# Fitting a minibinder to a glutaredoxin domain

A tyrosine on one of the target's helices stands out at this site, ringed by binder side chains. The target is a glutaredoxin domain-containing protein from the Terrabacteria group, and its partner is a helical minibinder of 85 residues. No binding experiment stands behind what follows: structures and outcomes alike are predictions.

Target sequence: MRKKWPEIIMYSRPLCSDCIRSKNFLENNHIPFKEINILENPSAKKDMKKINNGRESVPTIIINNNTVVIEPTNYELMAGITKELKITEQNN

Starting binder: SRMERAWRAFKRDFLNAHPEVRAELDRQGVDYRQEDPSDETILRIVGVFLQRIKELDDDDPERAELMEGLLEHAARFARAARARQ

Structure prediction before any mutation:
């Protein structure tokens, strides 16, 4: 049985090429994620800004409610996912 | 380039040690022998490593080895990609 992917939340907005790049990476690798459009969700926008030291940078991606990657390259996104997979294994 | 060096190290130190991943890449028709692959190709190869990590049992020593190696080489690729900016 395949192991569960870490929980992934991506804060995004329309017309964001970096958001599309990160989304395509996750989809191409069959990694489930939740996308939250900050223009349609003011409460989520406030939550994201707390993570970003007041900035509205997108995408902001939170992995397992722990690792945060902000405007990542796909290599950085992959590294964050691998890090959280490793942490989960060590705690089990 | 920094990306070329990161790729050579990945092949030499990591990809060569994992014949099961290379076999899967062969089945997919991915050319992992090339000297200067695109980001798309590198990320596809990395994706195969991620899928193998997902498939292995928690207590398999290969799983821990793959995660540690993938994390190390991903950081190298990330730094090389940022340097191109």
């Amino acid at each position: 049985m395949r192991k569960k992917w870490p929980e992934i939340i991506m804060y995004s907005r329309p017309l964001c090429s970096d958001c599309i790049r990160s989304k395509n990476f996750l989809e191409n690798n069959h990694i489930p994620f939740k996308e939250i459009n900050i223009l349609e969700n003011p409460s989520a926008k406030k939550d994201m800004k707390k993570i970003n030291n007041g900035r509205e940078s997108v995408p902001t991606i939170i992995i397992n409610n722990n690792t945060v990657v902000i405007e990542p390259t796909n290599y950085e996104l992959m590294a964050g996912i691998t890090k959280e997979l490793k942490i989960t294994e060590q705690n089990n | 380039s920094r990306m070329e060096r990161a790729w050579r190290a990945f092949k030499r130190d990591f990809l060569n040690a994992h014949p099961e991943v290379r076999a899967e890449l062969d089945r997919q028709g991915v050319d992992y022998r090339q000297e200067d692959p695109s980001d798309e190709t590198i990320l596809r190869i990395v994706g195969v490593f991620l899928q193998r990590i997902k498939e292995l049992d928690d207590d398999d020593p290969e799983r821990a080895e793959l995660m540690e190696g993938l994390l190390e080489h991903a950081a190298r690729f990330a730094r090389a990609a940022r340097a191109r900016q």

That tyrosine is Tyr75. Around it lie Asp39, Ile42 and Leu43 from the binder's helix 3, and Phe77, Ala78 and Ala81 from its helix 4. Further along, target Met78 meets binder Val46, Leu50, Leu70 and Ala74. The site then runs toward target Trp5 and Leu85, bordered by the charged Lys3, Lys4, Lys86 and Glu89.

Each step makes one mutation in the incumbent, the best design so far, and is judged against it.

## The target's N-terminus and the middle of the interface

Binder Lys54, in helix 3, lies against target Lys3, Lys4 and Trp5 and hydrogen-bonds to the Lys3 backbone. Is complex formation favoured or disfavoured by changing Lys54 to Met?

Favoured, in the prediction, and this variant becomes the incumbent. Methionine gives up the hydrogen bond but keeps those neighbours and adds target Leu85, while binder Leu50 loses touch with target Trp5. The likely benefit is the removal of a positive charge from beside the target's lysines.

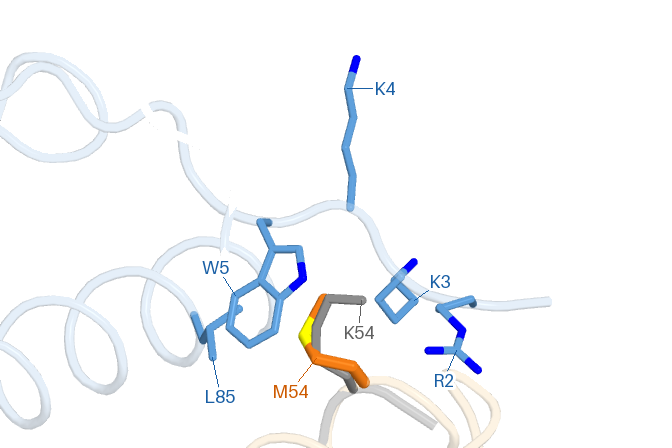
Lys54 to Met beside target Arg2, Lys3, Lys4, Trp5 and Leu85, with the old side chain gray, the new one orange and target residues blue. Here and below, any dashes link polar atoms that lie close in one sampled model; the discussion ignores those that don't recur across predictions.

Binder Leu71, in helix 4, rests on target Ala79, Thr82 and Lys83. Would Leu71 to His set the binder back?

No, predicted binding stands about still, and leucine stays. Histidine hydrogen-bonds to target Thr82 and the backbones of Ala79 and Lys83. Elsewhere, binder Glu68 gains a salt bridge to target Lys86, while binder Met54 leaves target Leu85 and binder Arg82 loses its bond to target Glu71. The new hydrogen bonds may only repay the cost of taking a polar ring out of water.

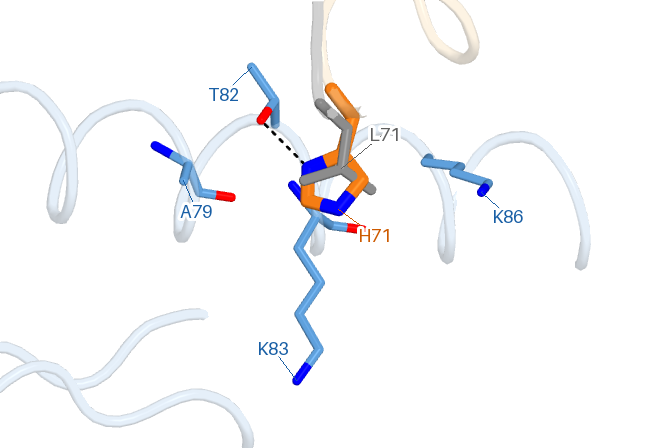
Leu71 to His, with target Ala79, Thr82, Lys83 and Lys86.

Next door, binder Leu70 sits against target Met78 and Thr82. In terms of binding, is Leu70 to Arg an improvement or a regression?

A large predicted regression, so the incumbent stands. The variant cannot be placed on the target with confidence, leaving no new contacts to read. A plausible explanation is that a long, charged side chain cannot be accommodated where leucine meets the nonpolar side chain of Met78.

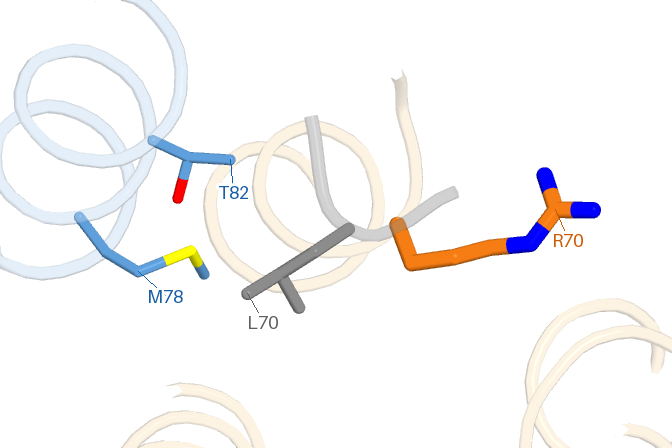
Leu70 to Arg, laid onto the incumbent's pose beside target Met78 and Thr82.

## The charged border and its neighbouring helix

Binder Asp58, in the loop between helices 3 and 4, forms a salt bridge with target Lys3 but also lies near the like charge of target Glu89. With Asp58 to Gly, would the binder hold on more firmly?

No, it is expected to hold about as firmly as before, and aspartate remains. Glycine only grazes Lys3 and Glu89. An attraction and a repulsion disappear together, and they may roughly cancel.

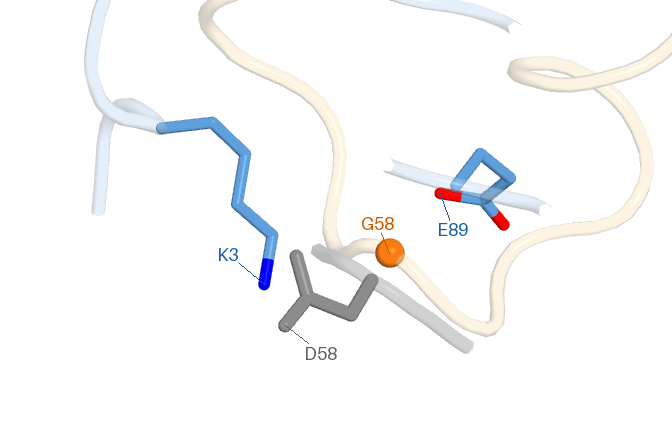
Asp58 to Gly, with target Lys3 and Glu89.

Binder Met67, in helix 4, touches target Leu85 and Glu89. Does Met67 to Ile favour or disfavour the complex?

It favours the modelled complex, and Ile67 joins Met54 in the incumbent. Isoleucine lies against target Leu85 and Lys86, and binder Glu68 gains a salt bridge to that lysine. Being less flexible than methionine, isoleucine may lose less freedom on binding while still offering Leu85 a nonpolar surface.

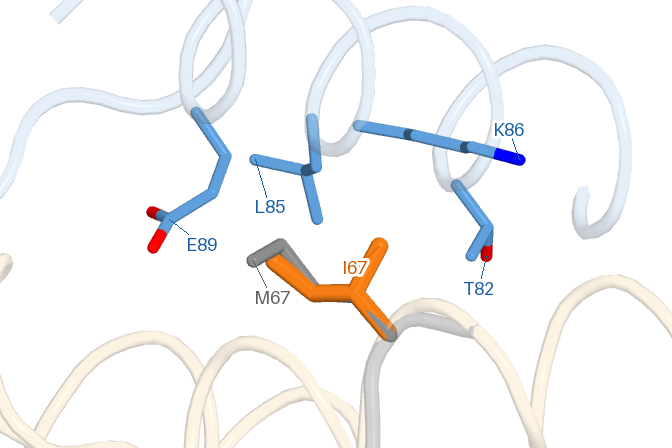
Met67 to Ile, with target Thr82, Leu85, Lys86 and Glu89.

In this incumbent, binder Leu71 still meets target Ala79, Thr82 and Lys83. Would Leu71 to His be a move backward with Ile67 one turn away?

No, the prediction is again about level, and leucine is kept. Histidine makes the same hydrogen bonds as before. Binder Ile67 picks up target Glu89, and binder Met54 loses target Lys3. In both backgrounds, polar bonding appears to be an even trade for leucine's nonpolar contact.

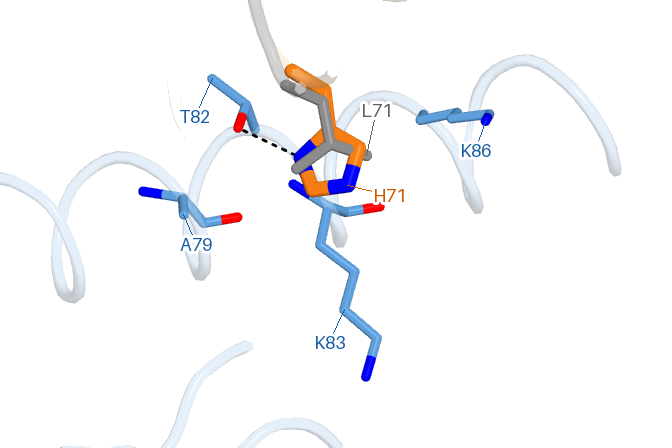
Leu71 to His beside target Ala79, Thr82, Lys83 and Lys86.

Binder Arg63, early in helix 4, only brushes target Leu85 and Glu89. Is Arg63 to Trp an improvement or a regression over the incumbent?

Neither; computed binding is on par, and arginine stays. The indole ring reaches target Lys3, Leu85 and Glu89, and the backbone of binder Leu56 hydrogen-bonds to Lys3. However, binder Ile67 loses its contact with Leu85, so the ring may be largely taking over surface that was already covered.

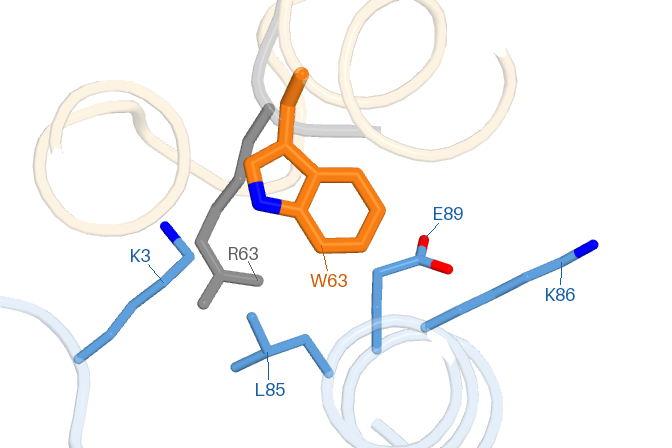
Arg63 to Trp, with target Lys3, Leu85, Lys86 and Glu89.

## Helix 3 and the polar rim

Binder Val46, in helix 3, touches target Met78. Would Val46 to Ile give a firmer hold on the target?

No, the predicted hold is much the same, and the mutation is not kept. Isoleucine touches both Tyr75 and Met78 of the target. Binder Leu50 gains contact with Met78 as binder Ala74 loses it, suggesting that the extra carbon rearranges the packing without improving it.

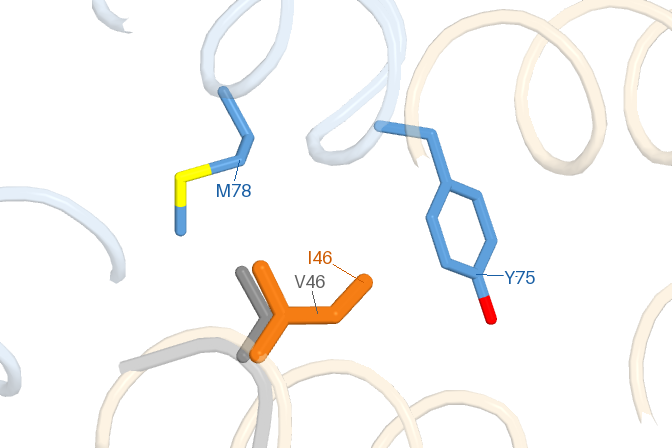
Val46 to Ile, with target Tyr75 and Met78.

Binder Met54 lies against target Lys3, Lys4, Trp5 and Leu85. Is complex formation favoured or disfavoured by Met54 to Gln?

Neither; modelled formation is essentially unaffected, so methionine remains. Glutamine keeps the Trp5 contact and hydrogen-bonds to the Lys4 backbone, while its own backbone and that of binder Leu56 bond to Lys3. Since a polar and a nonpolar side chain do about equally well, the earlier gain probably owes more to losing lysine's charge than to any special fit of methionine.

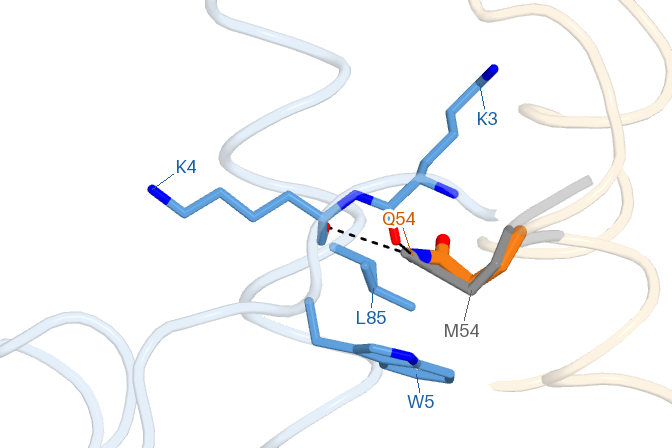
Met54 to Gln, with target Lys3, Lys4, Trp5 and Leu85.

Binder Glu68, in helix 4, forms a salt bridge with target Lys86. Would reversing its charge, Glu68 to Arg, be a setback?

No, the prediction is more like standing still, and glutamate stays. Arginine finds no lasting partner on the target. The lost bridge probably contributes little, as is common for ion pairs exposed to water.

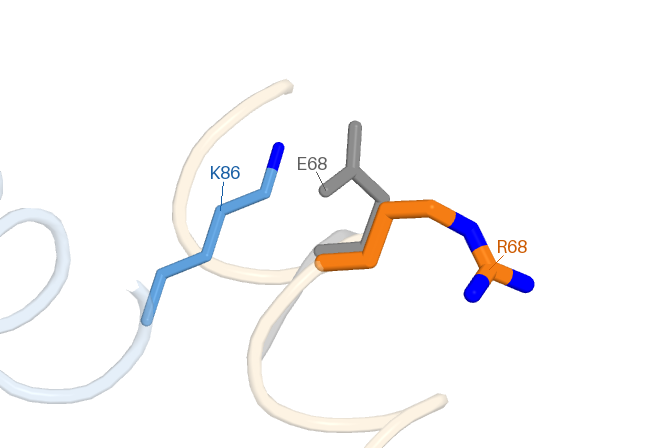
Glu68 to Arg, with target Lys86.

Binder Leu43, in helix 3, nestles against target Phe25, Asn74 and Tyr75. Does Leu43 to Ile count as an improvement or a regression?

Neither; it is predicted to bind on par with the incumbent, which carries on. Isoleucine touches the same residues, and binder Ile67 adds a contact with target Glu89. This spot seems indifferent to where the side chain branches.

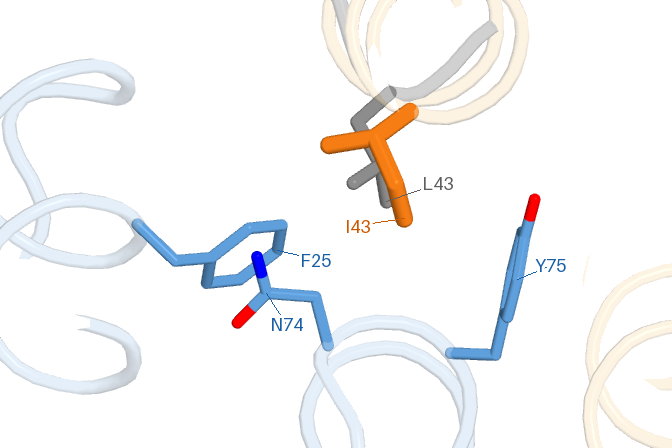
Leu43 to Ile, with target Phe25, Asn74 and Tyr75.

Back in the loop, binder Asp58 now simply leans on target Lys3. With Asp58 to Glu, would the binder grip more firmly?

No, the computed grip is about the same, and aspartate is retained. Glutamate carries the same charge and also leans on Lys3. Taken with the glycine step, this suggests that little depends on this loop side chain.

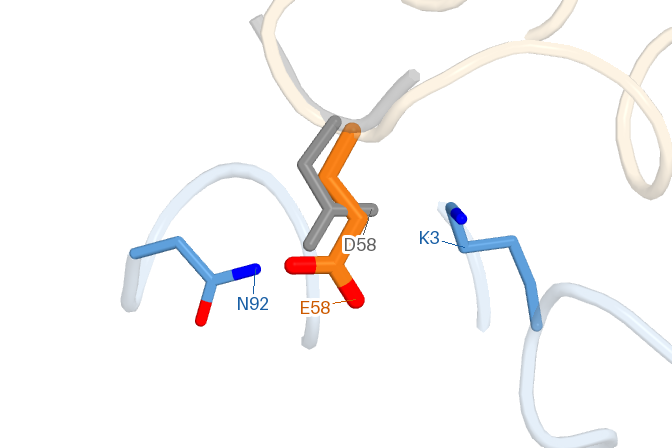
Asp58 to Glu, with target Lys3 and Asn92.

Leu43 to Gly removes the binder side chain that meets target Phe25, Asn74 and Tyr75. Is the complex favoured or disfavoured?

Neither, according to the prediction, and leucine stays. Glycine makes only glancing contact with target Phe25, Asn29 and Asn74. Binder Asp39 leaves target Tyr75 for Thr73 and a salt bridge with target Arg21, while binder Phe10 replaces binder Met3 against the tyrosine. These shifts may compensate, or Leu43 may matter less than its contacts imply.

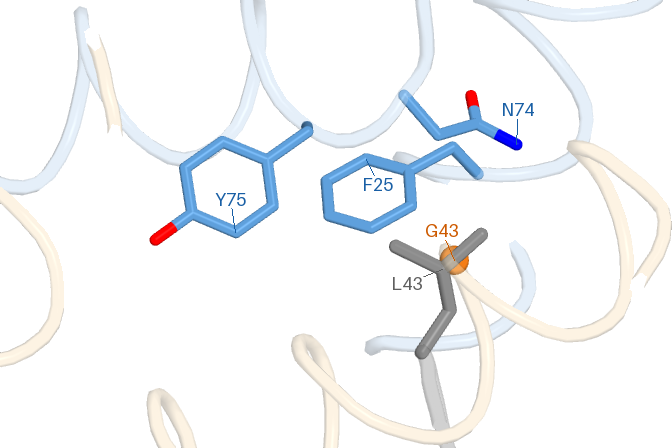
Leu43 to Gly, with target Phe25, Asn74 and Tyr75.

## Around the target's Tyr75

Binder Val46 still rests on target Met78. Would Val46 to Leu be a step backward?

No, a step forward in predicted binding, and Leu46 enters the incumbent. Leucine lies against target Tyr75 instead, and binder Leu50 takes up contact with Met78. Binder Ala64 and Ile67 gain target Glu89, while binder Leu43 loses target Phe25.

Isoleucine here also reaches Tyr75 and brings Leu50 to Met78, without benefit, so those contacts do not explain the difference. Leucine branches further from the backbone than valine or isoleucine, which may suit both the helix and the available space better.

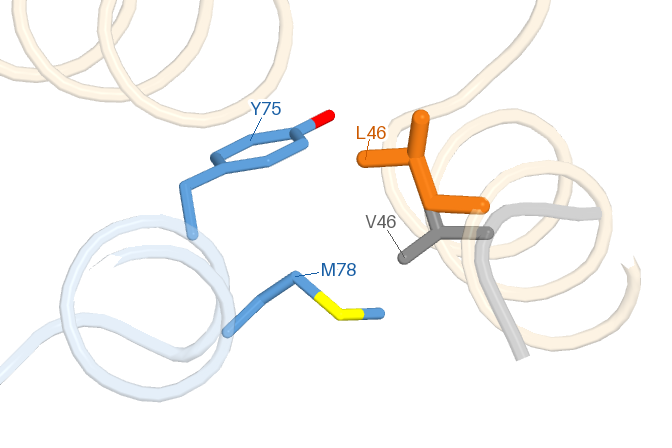
Val46 to Leu, with target Tyr75 and Met78.

Binder Ala81, late in helix 4, also touches target Tyr75. Is Ala81 to Thr an improvement or a regression?

Neither; the two are on par in modelled binding, and alanine remains. Threonine keeps the tyrosine contact, but its hydroxyl gains no hydrogen bond to the target, so the added atoms seem to have little to do.

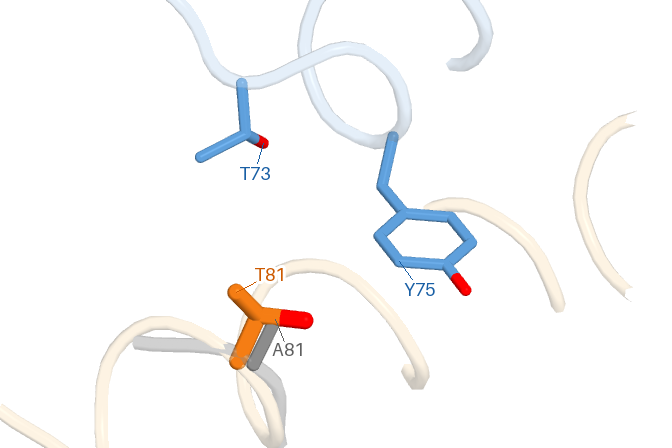
Ala81 to Thr, with target Thr73 and Tyr75.

With Leu46 in place, binder Leu43 touches target Asn74 and Tyr75. Would Leu43 to Met make the binder hold on more tightly?

No, it is expected to hold about as tightly, and leucine is kept. Methionine additionally reaches target Phe25 and Met78, while binder Ile67 loses target Glu89. With isoleucine, glycine and methionine all matching leucine, position 43 appears to contribute little through its side chain.

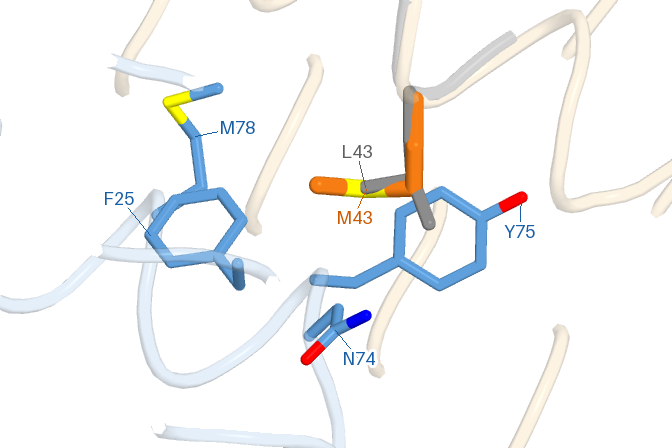
Leu43 to Met, with target Phe25, Asn74, Tyr75 and Met78.

Ala81 to Trp puts a large ring where the binder has only a methyl group against target Tyr75. Does this favour or disfavour complex formation?

Neither; the computed outcome hardly moves, and alanine stays. Tryptophan touches target Thr73 as well as Tyr75. Small, polar and bulky side chains all fare alike here, which suggests an open edge of the interface.

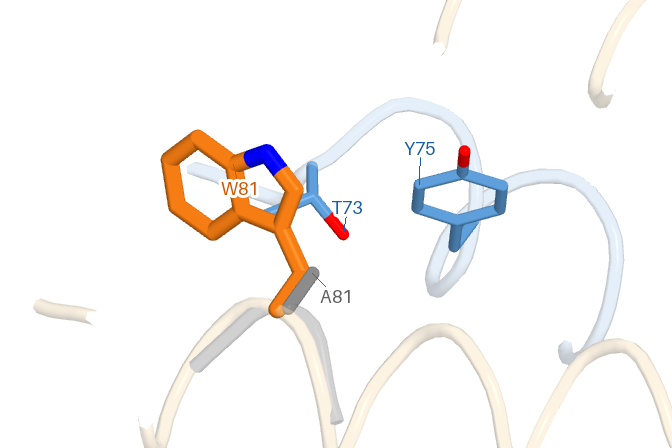
Ala81 to Trp, with target Thr73 and Tyr75.

## Opposite the target's Glu89

Binder Ala64, early in helix 4, sits against target Glu89. Would Ala64 to Val cost the binder ground?

No, predicted binding stays about where it is, and the incumbent is unchanged. Valine scarcely meets Glu89. Binder Asp58 gains contact with target Lys3, and binder Glu68 loses its salt bridge to target Lys86. Extra nonpolar bulk probably has little to gain beside a charged side chain.

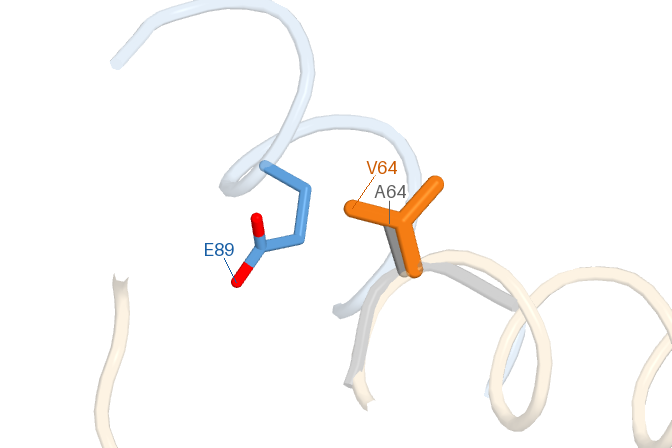
Ala64 to Val, with target Glu89.

Ala64 to Arg places a positive charge where the binder's alanine touches target Glu89. Is this variant an improvement or a regression?

Neither; it is predicted to perform on par, so alanine remains. Arginine does form a salt bridge with Glu89, but binder Ile67 loses that residue and binder Glu68 parts from target Lys86. One ion pair replaces another, and probably neither is worth much.

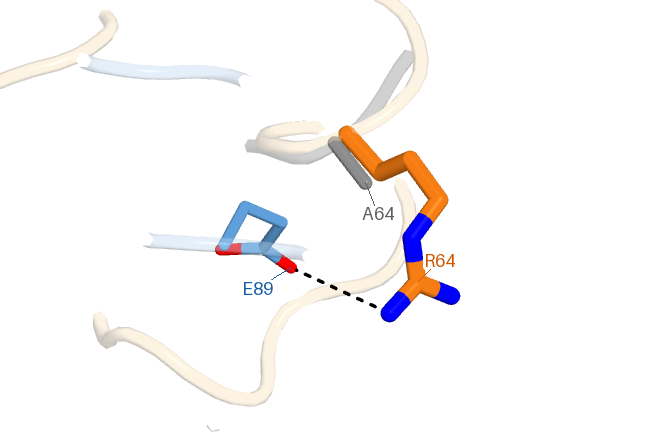
Ala64 to Arg, with target Glu89.

## The whole interface

The best design carries Val46 to Leu, Lys54 to Met and Met67 to Ile. It ranks far above the start in predicted binding, and its interface is modelled with confidence.

Final binder: SRMERAWRAFKRDFLNAHPEVRAELDRQGVDYRQEDPSDETILRILGVFLQRIMELDDDDPERAELIEGLLEHAARFARAARARQ

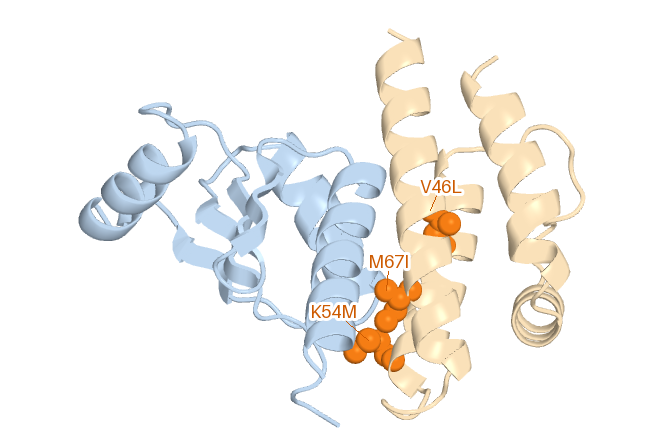
The final complex, with the target pale blue, the binder pale orange and the side chains that differ from the start shown as orange spheres.

The predictions favour a largely nonpolar binder face running from target Tyr75, past Met78 and Thr82, to Leu85 and Trp5. On the binder, they prefer leucine to valine or isoleucine at position 46, and isoleucine to methionine at 67. They favour an uncharged residue, methionine or glutamine, at 54, and keeping leucine at 70.

In the final model, binder Asp39 hydrogen-bonds to target Tyr75, with binder Ile42, Phe77 and Ala78 among the tyrosine's other neighbours. Binder Leu50 and Ala74 cover target Met78, and binder Gln51 and Arg82 bond to the target's backbone. None of these is mutated here, so their individual worth is untested.

Binder positions 43, 58, 63, 64, 68, 71 and 81 accept every substitution tried, and extra bulk, hydrogen bonds or salt bridges there bring no clear predicted gain. The thing to avoid is positive charge at position 54, beside the target's N-terminal lysines, and above all arginine at position 70, in the middle of the nonpolar face.